The target is a peroxiredoxin of the Ohr subfamily from Actinomycetes.

Target sequence: MRILYSTAATARGGRDGEVVSDDGVLDLDLAIPVELGGPGGDRTNPEQLFAAGYAACFSSTVQHLAGQRGLDVTGLEVTVKVGLAHERGVSDLVVTLVVAFPSSVDAGQVAELLEAAHQMCPYSRATRGNVEVTLQVASLV

Starting nanobody, numbered sequentially along the chain: DVQLQESGGGLVQAGGSLRLSCAASGSIDYFYSIGWWRQAPGKEREFVARIAIGLDPGLADSVKGRFTISIDSAENTLALQMNRLKPEDTAVYYCFAVYSGQYWGQGTQVTVSS

Predicted structure:
């Protein structure tokens, strides 16, 4: 397997610190959200970063697969909901992918694209067999 | 479920000290986090301090250098040492824990007279 792209990010100060990518494109302050007992505020957290990366990756995968099938998915929206669950000193992620297709894509094509994307997306492949990931279809309007 | 009981509140003159304690029914070592919030009359609850697994203690800017948060694992209690108290520290102080959910204590009144 040949690596096509490498990047890195460095965190300091844990969930109350910062995270910066090698090229400085990501340069974000972190805080524990109030729901987890922290100060909250206009700062991010690892759950938001996971959700953002997964949403971007999954939407790109759907667009790629749709293009191979000659389907126009302009207006596609992917929302990734990430929950942090905790029990007996252990924390786990619970993930829901909510995907909204334009009305031009029929229900059978939607189901096939989602299944194919979930098999191909690197985030879906990385989480398989470990993280509970649920797929949902939503209407754009 | 987790039960939390605060103690140690009271009346103190400005510049004085108080030590709050929070007893927990479950082992604090297994909590995601435990800490203190406070609410003054007519204001929203605000974060004061917390301890979370694997992190240094976090304190609100308004109390840094004056307050210290700690856990006594043997007694299974959380403490808040409050020094150089100011009238604006007057509030009900709540113990707050995150375990299988979010749990609040009943609160203890701290009153700082000028």
């Amino acid at each position: 397997m040949r690596i096509l792209y490498s990047t890195a990010a460095t965190a300091r100060g844990g969930r109350d610190g910062e995270v910066v990518s090698d090229d400085g494109v990501l340069d974000l302050d972190l805080a524990i959200p109030v729901e987890l007992g922290g100060p909250g505020g206009d700062r991010t957290n690892p759950e938001q970063l996971f959700a953002a990366g997964y949403a971007a990756c999954f939407s790109s995968t759907v667009q790629h697969l749709a293009g191979q099938r000659g389907l126009d998915v302009t207006g596609l929206e992917v929302t990734v909901k990430v929950g942090l669950a905790h029990e007996r000193g252990v924390s786990d992620l619970v993930v829901t992918l909510v995907v909204a297709f334009p009305s031009s894509v029929d229900a059978g094509q939607v189901a096939e694209l989602l299944e194919a994307a979930h098999q191909m997306c690197p985030y879906s492949r990385a989480t398989r067999g470990n993280v509970e990931v649920t797929l949902q279809v939503a209407s754009l309007v | 479920d987790v039960q939390l009981q605060e103690s140690g509140g009271g009346l103190v003159q400005a510049g004085g000290s108080l030590r709050l304690s929070c007893a927990a029914s479950g082992s604090i070592d297994y909590f995601y986090s435990i800490g203190w919030w406070r609410q003054a009359p007519g204001k929203e609850r605000e974060f004061v301090a917390r301890i979370a697994i694997g992190l240094d203690p976090g304190l609100a800017d308004s109390v840094k250098g004056r307050f210290t948060i700690s856990i006594d694992s043997a007694e299974n209690t959380l403490a808040l040492q409050m020094n150089r108290l100011k009238p604006e520290d007057t509030a009900v102080y709540y113990c707050f824990a995150v375990y299988s959910g979010q749990y609040w204590g009943q609160g203890t009144q701290v009153t700082v007279s000028s």

Every structure and binding outcome here was predicted, with no affinity measurement behind it.

The first variant combined Y30L+G58L, and the modelled interface improved. In CDR1, L30 kept the tyrosine's contact with target R88 and its backbone hydrogen bond to G89, and added one to H86. In CDR2, G58 had made no steady contact, whereas leucine reached target P39. Covering that proline ring may have helped, but neither mutation was tested alone. This became the working design.

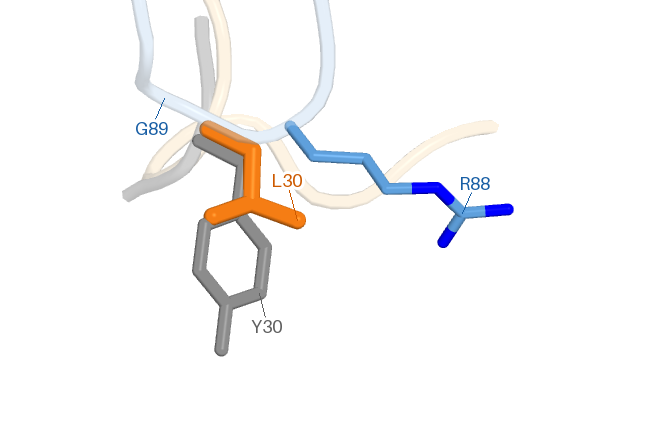
Y30L near target R88 and G89, with the old side chain gray, the new one orange and target residues blue. Only one of the repeated predictions is pictured each time, with dashes for its possible hydrogen bonds; the discussion ignores those that don't recur across predictions.

With F96Y, the modelled interface deteriorated. F96, in CDR3, had rested against target G37, and the tyrosine variant could not be placed reliably. The added hydroxyl may have lacked room or a polar partner there.

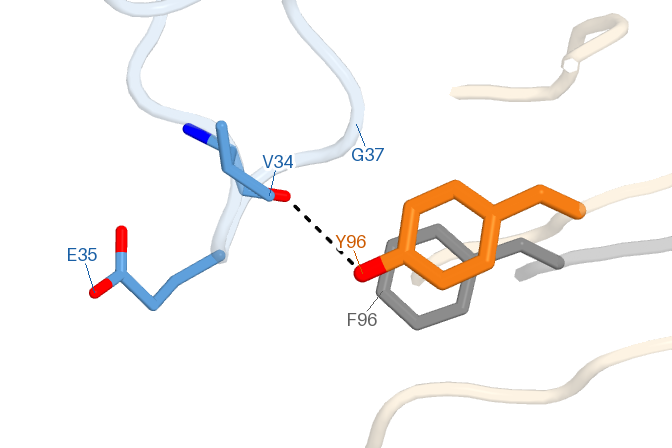
F96Y with target V34, E35 and G37.

I53G+V98Y made the modelled interface deteriorate sharply, leaving no trustworthy binding geometry. I53 in CDR2 had touched target G89, and V98 in CDR3 had leaned on target L36. One mutation removed a side chain and the other added bulk, so either could have been responsible.

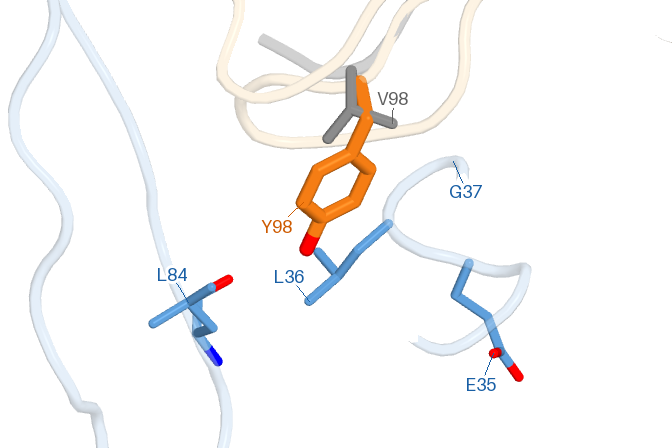
V98Y laid onto the earlier design's pose, with target E35, L36, G37 and L84.

Y99D improved the modelled interface and joined the working design. The CDR3 tyrosine had lain along target H86, E87 and R88. Aspartate gave up that packing but kept a hydrogen bond to the R88 backbone. A negative charge might suit the arginine's neighborhood, although no salt bridge appeared.

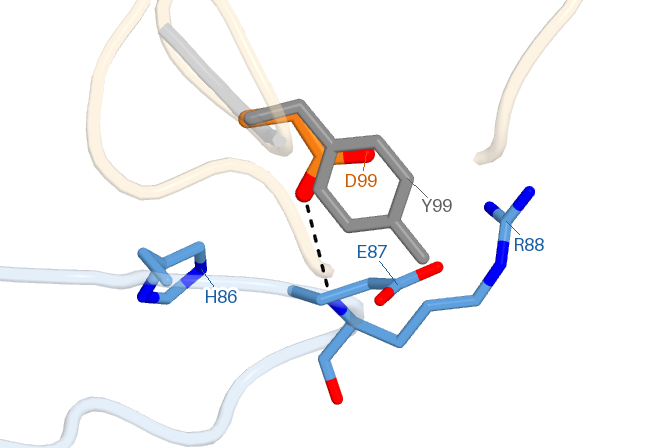
Y99D beside target H86, E87 and R88.

The modelled interface deteriorated greatly with Y32S. Binder Y32, in CDR1, had nestled against target L36, L84 and H86, with its backbone also hydrogen-bonded to H86. The serine variant had no dependable placement, probably because so short a side chain could not cover this largely nonpolar patch.

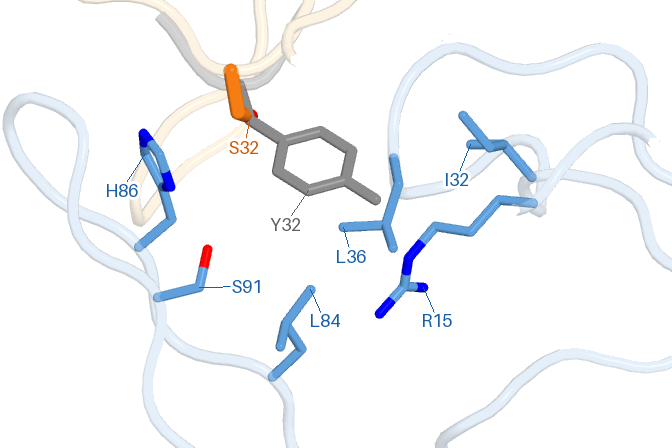
Y32S laid onto the earlier design's pose, with target R15, I32, L36, L84, H86 and S91.

Under S33T+L55N, the modelled interface deteriorated. In CDR1, T33 preserved the serine's hydrogen bond to the target L36 backbone and also touched G37. In CDR2, N55 traded the leucine's nonpolar contact with target I32 for a hydrogen bond to the R15 backbone. Binder F47 and Q102 also lost their packing against target G38 and E35, respectively. The new contacts apparently did not offset these losses.

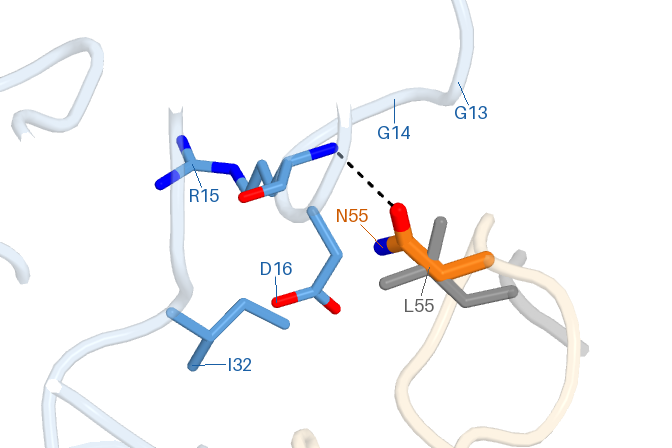
L55N near target G13, G14, R15, D16 and I32.

Y32D brought a steep deterioration of the modelled interface. The tyrosine's contacts with target L36, L84 and H86 gave way to an uncertain binding geometry. Like serine, aspartate is short, and burying its charge beside leucines would probably have carried a further cost.

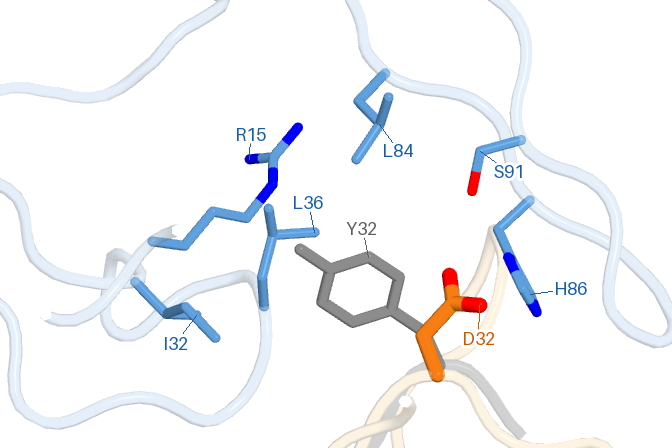
Y32D laid onto the earlier design's pose, with target R15, I32, L36, L84, H86 and S91.

For I53F+V98T, the modelled interface deteriorated markedly, and no reliable arrangement emerged. Binder I53 had only grazed target H86 and G89, while V98 had sat against L36. Threonine resembles valine in shape but replaces a methyl with a hydroxyl, a plausible mismatch for leucine. The larger ring at 53 could equally have interfered.

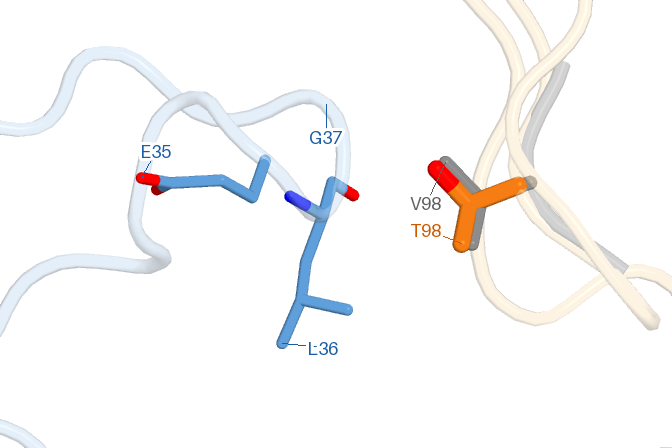
V98T with target E35, L36 and G37.

After L55V, the modelled interface improved. The shorter CDR2 side chain left target I32 and settled against R15 and D16, while binder R50 gained contact with target G37. A compact, branched residue may have let the loop fit more closely. V55 was carried forward.

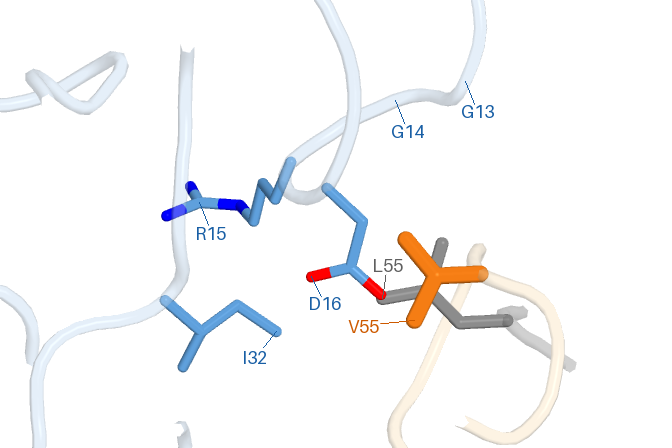
L55V near target G13, G14, R15, D16 and I32.

V55S caused the modelled interface to deteriorate. Where valine had pressed against target R15 and D16, serine only brushed them and I32. Binder R50 lost its contact with target G37, and Q102 its packing against E35. Even beside charged residues, some nonpolar bulk seemed useful, perhaps because it could meet their carbon atoms.

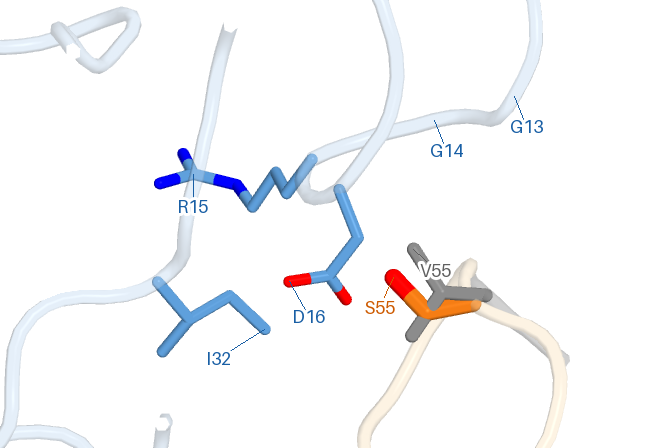
V55S near target G13, G14, R15, D16 and I32.

A large deterioration of the modelled interface followed Y32L. Leucine still touched target L36 and H86 and kept the backbone hydrogen bond to H86. However, it no longer reached L84, and it lost the hydrogen bond that tyrosine made to target R15 in the working design. Nonpolar character alone was apparently insufficient without the ring's length and flat face.

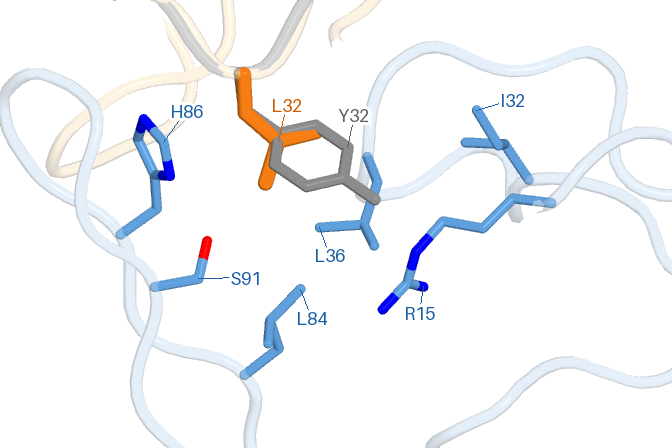
Y32L with target R15, I32, L36, L84, H86 and S91.

With F31H+S33Q, both in CDR1, the modelled interface deteriorated severely and the nanobody's position became uncertain. F31 had only skimmed target H86, whereas S33 had hydrogen-bonded to the L36 backbone. Glutamine may have been too long for that close approach, though the histidine's share remained unknown.

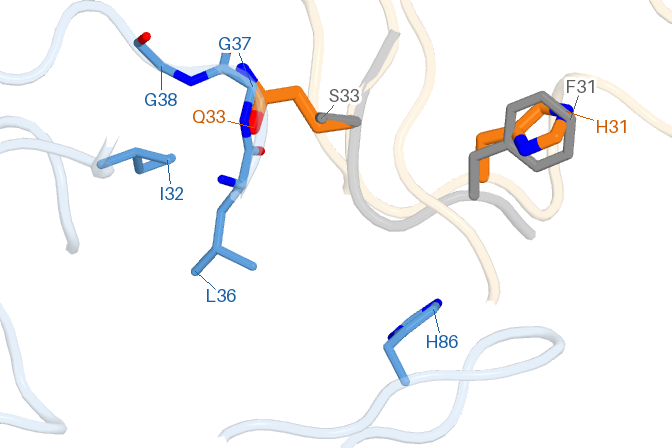
F31H+S33Q laid onto the earlier design's pose, with target I32, L36, G37, G38 and H86.

V98Y on its own made the modelled interface deteriorate drastically. Valine had fitted against target L36, and with tyrosine no credible placement was found. This mutation was therefore damaging even without I53G, probably because the space beside L36 could not accommodate a large ring.

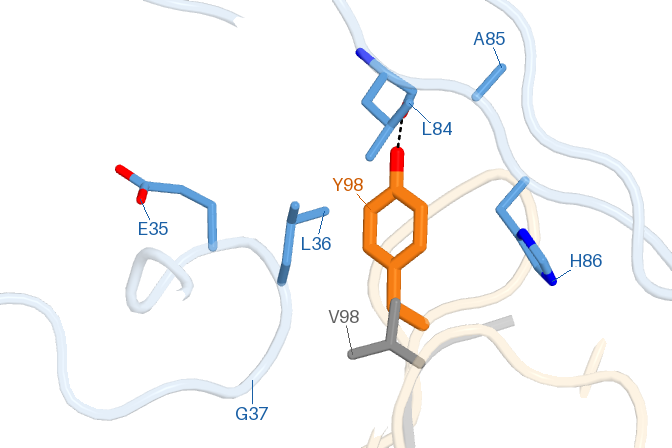
V98Y with target E35, L36, G37, L84, A85 and H86.

L30I+Y32F left the modelled interface essentially unchanged. I30 retained contact with target H86 and R88 but lost G89. F32 covered target L36, L84 and H86 and also touched R15 and I32, without the tyrosine's hydrogen bonds to R15 and H86. Binder D99 lost its bond to the target R88 backbone. Set against the serine, aspartate and leucine variants, this suggested that the ring at 32 mattered more than its hydroxyl. The working design stayed as it was.

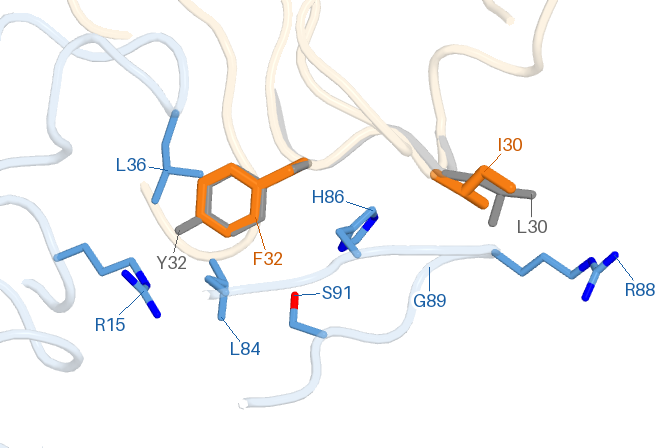
L30I+Y32F with target R15, L36, L84, H86, R88, G89 and S91.

The modelled interface improved with R50M+F96L, and both mutations were kept. In CDR2, R50 had formed a salt bridge with target D16 and touched G37, while methionine lay along I32, G37 and G38. In CDR3, L96 made only glancing contact with target G37, where phenylalanine had rested. Binder L58 gained contact with target D16, V55 lost R15 and D16, and Q102 shifted its hydrogen bond from the target's E35 backbone to that of V34. A flexible nonpolar chain may have suited this loop better than a charged one, but the two mutations were not separated.

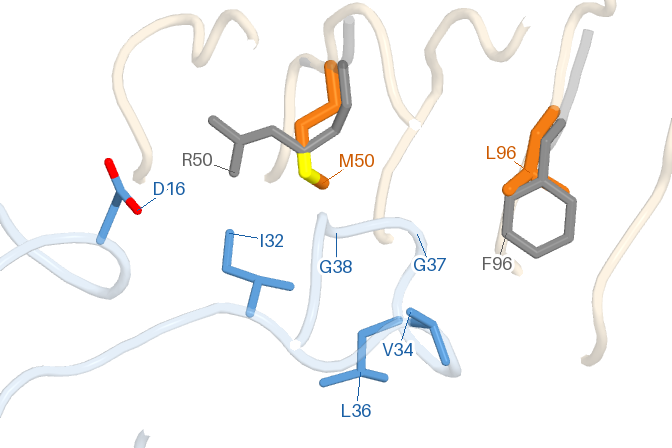
R50M+F96L with target D16, I32, V34, L36, G37 and G38.

That variant, carrying Y30L+R50M+L55V+G58L+F96L+Y99D, was the best overall. Its modelled interface was greatly improved over the start, though predicted with only moderate confidence.

Final nanobody: DVQLQESGGGLVQAGGSLRLSCAASGSIDLFYSIGWWRQAPGKEREFVAMIAIGVDPLLADSVKGRFTISIDSAENTLALQMNRLKPEDTAVYYCLAVDSGQYWGQGTQVTVSS

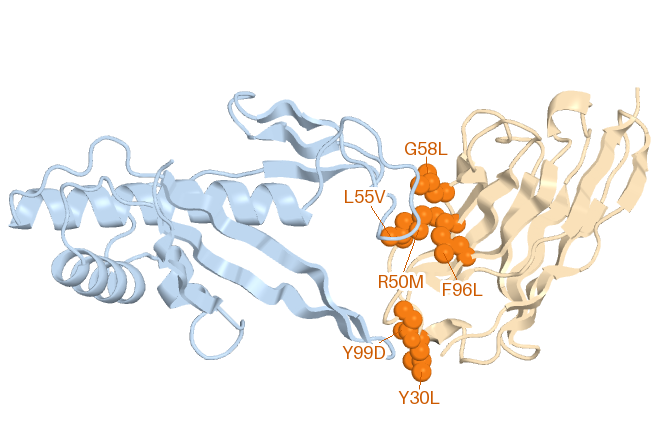
The final complex, with the target pale blue, the binder pale orange and side chains that differ from the start as orange spheres.

For this target, the predictions favored an aromatic ring at binder position 32, against target L36, L84 and H86. They also favored flanking target L36 with a compact valine at 98 and a small serine at 33 bonded to its backbone. Along the target loop from I32 to P39, the preferred surface was largely nonpolar: framework W37 against V34, framework F47 against G38 and P39, M50 against I32, G37 and G38, and L58 against P39. Binder Q102 added a hydrogen bond to that loop's backbone, and L30 made backbone bonds to target H86 and G89.

Valine was preferred at binder 55 and aspartate at 99, although neither kept a steady contact in the final model, and the salt bridge to target D16 appeared dispensable. The predictions argued against short, polar or aliphatic replacements for the ring at 32, tyrosine at 96 or 98, and serine at 55. Glutamine at 33, threonine at 33 or 98, and asparagine at 55 were doubtful too, but had been tested only alongside other mutations.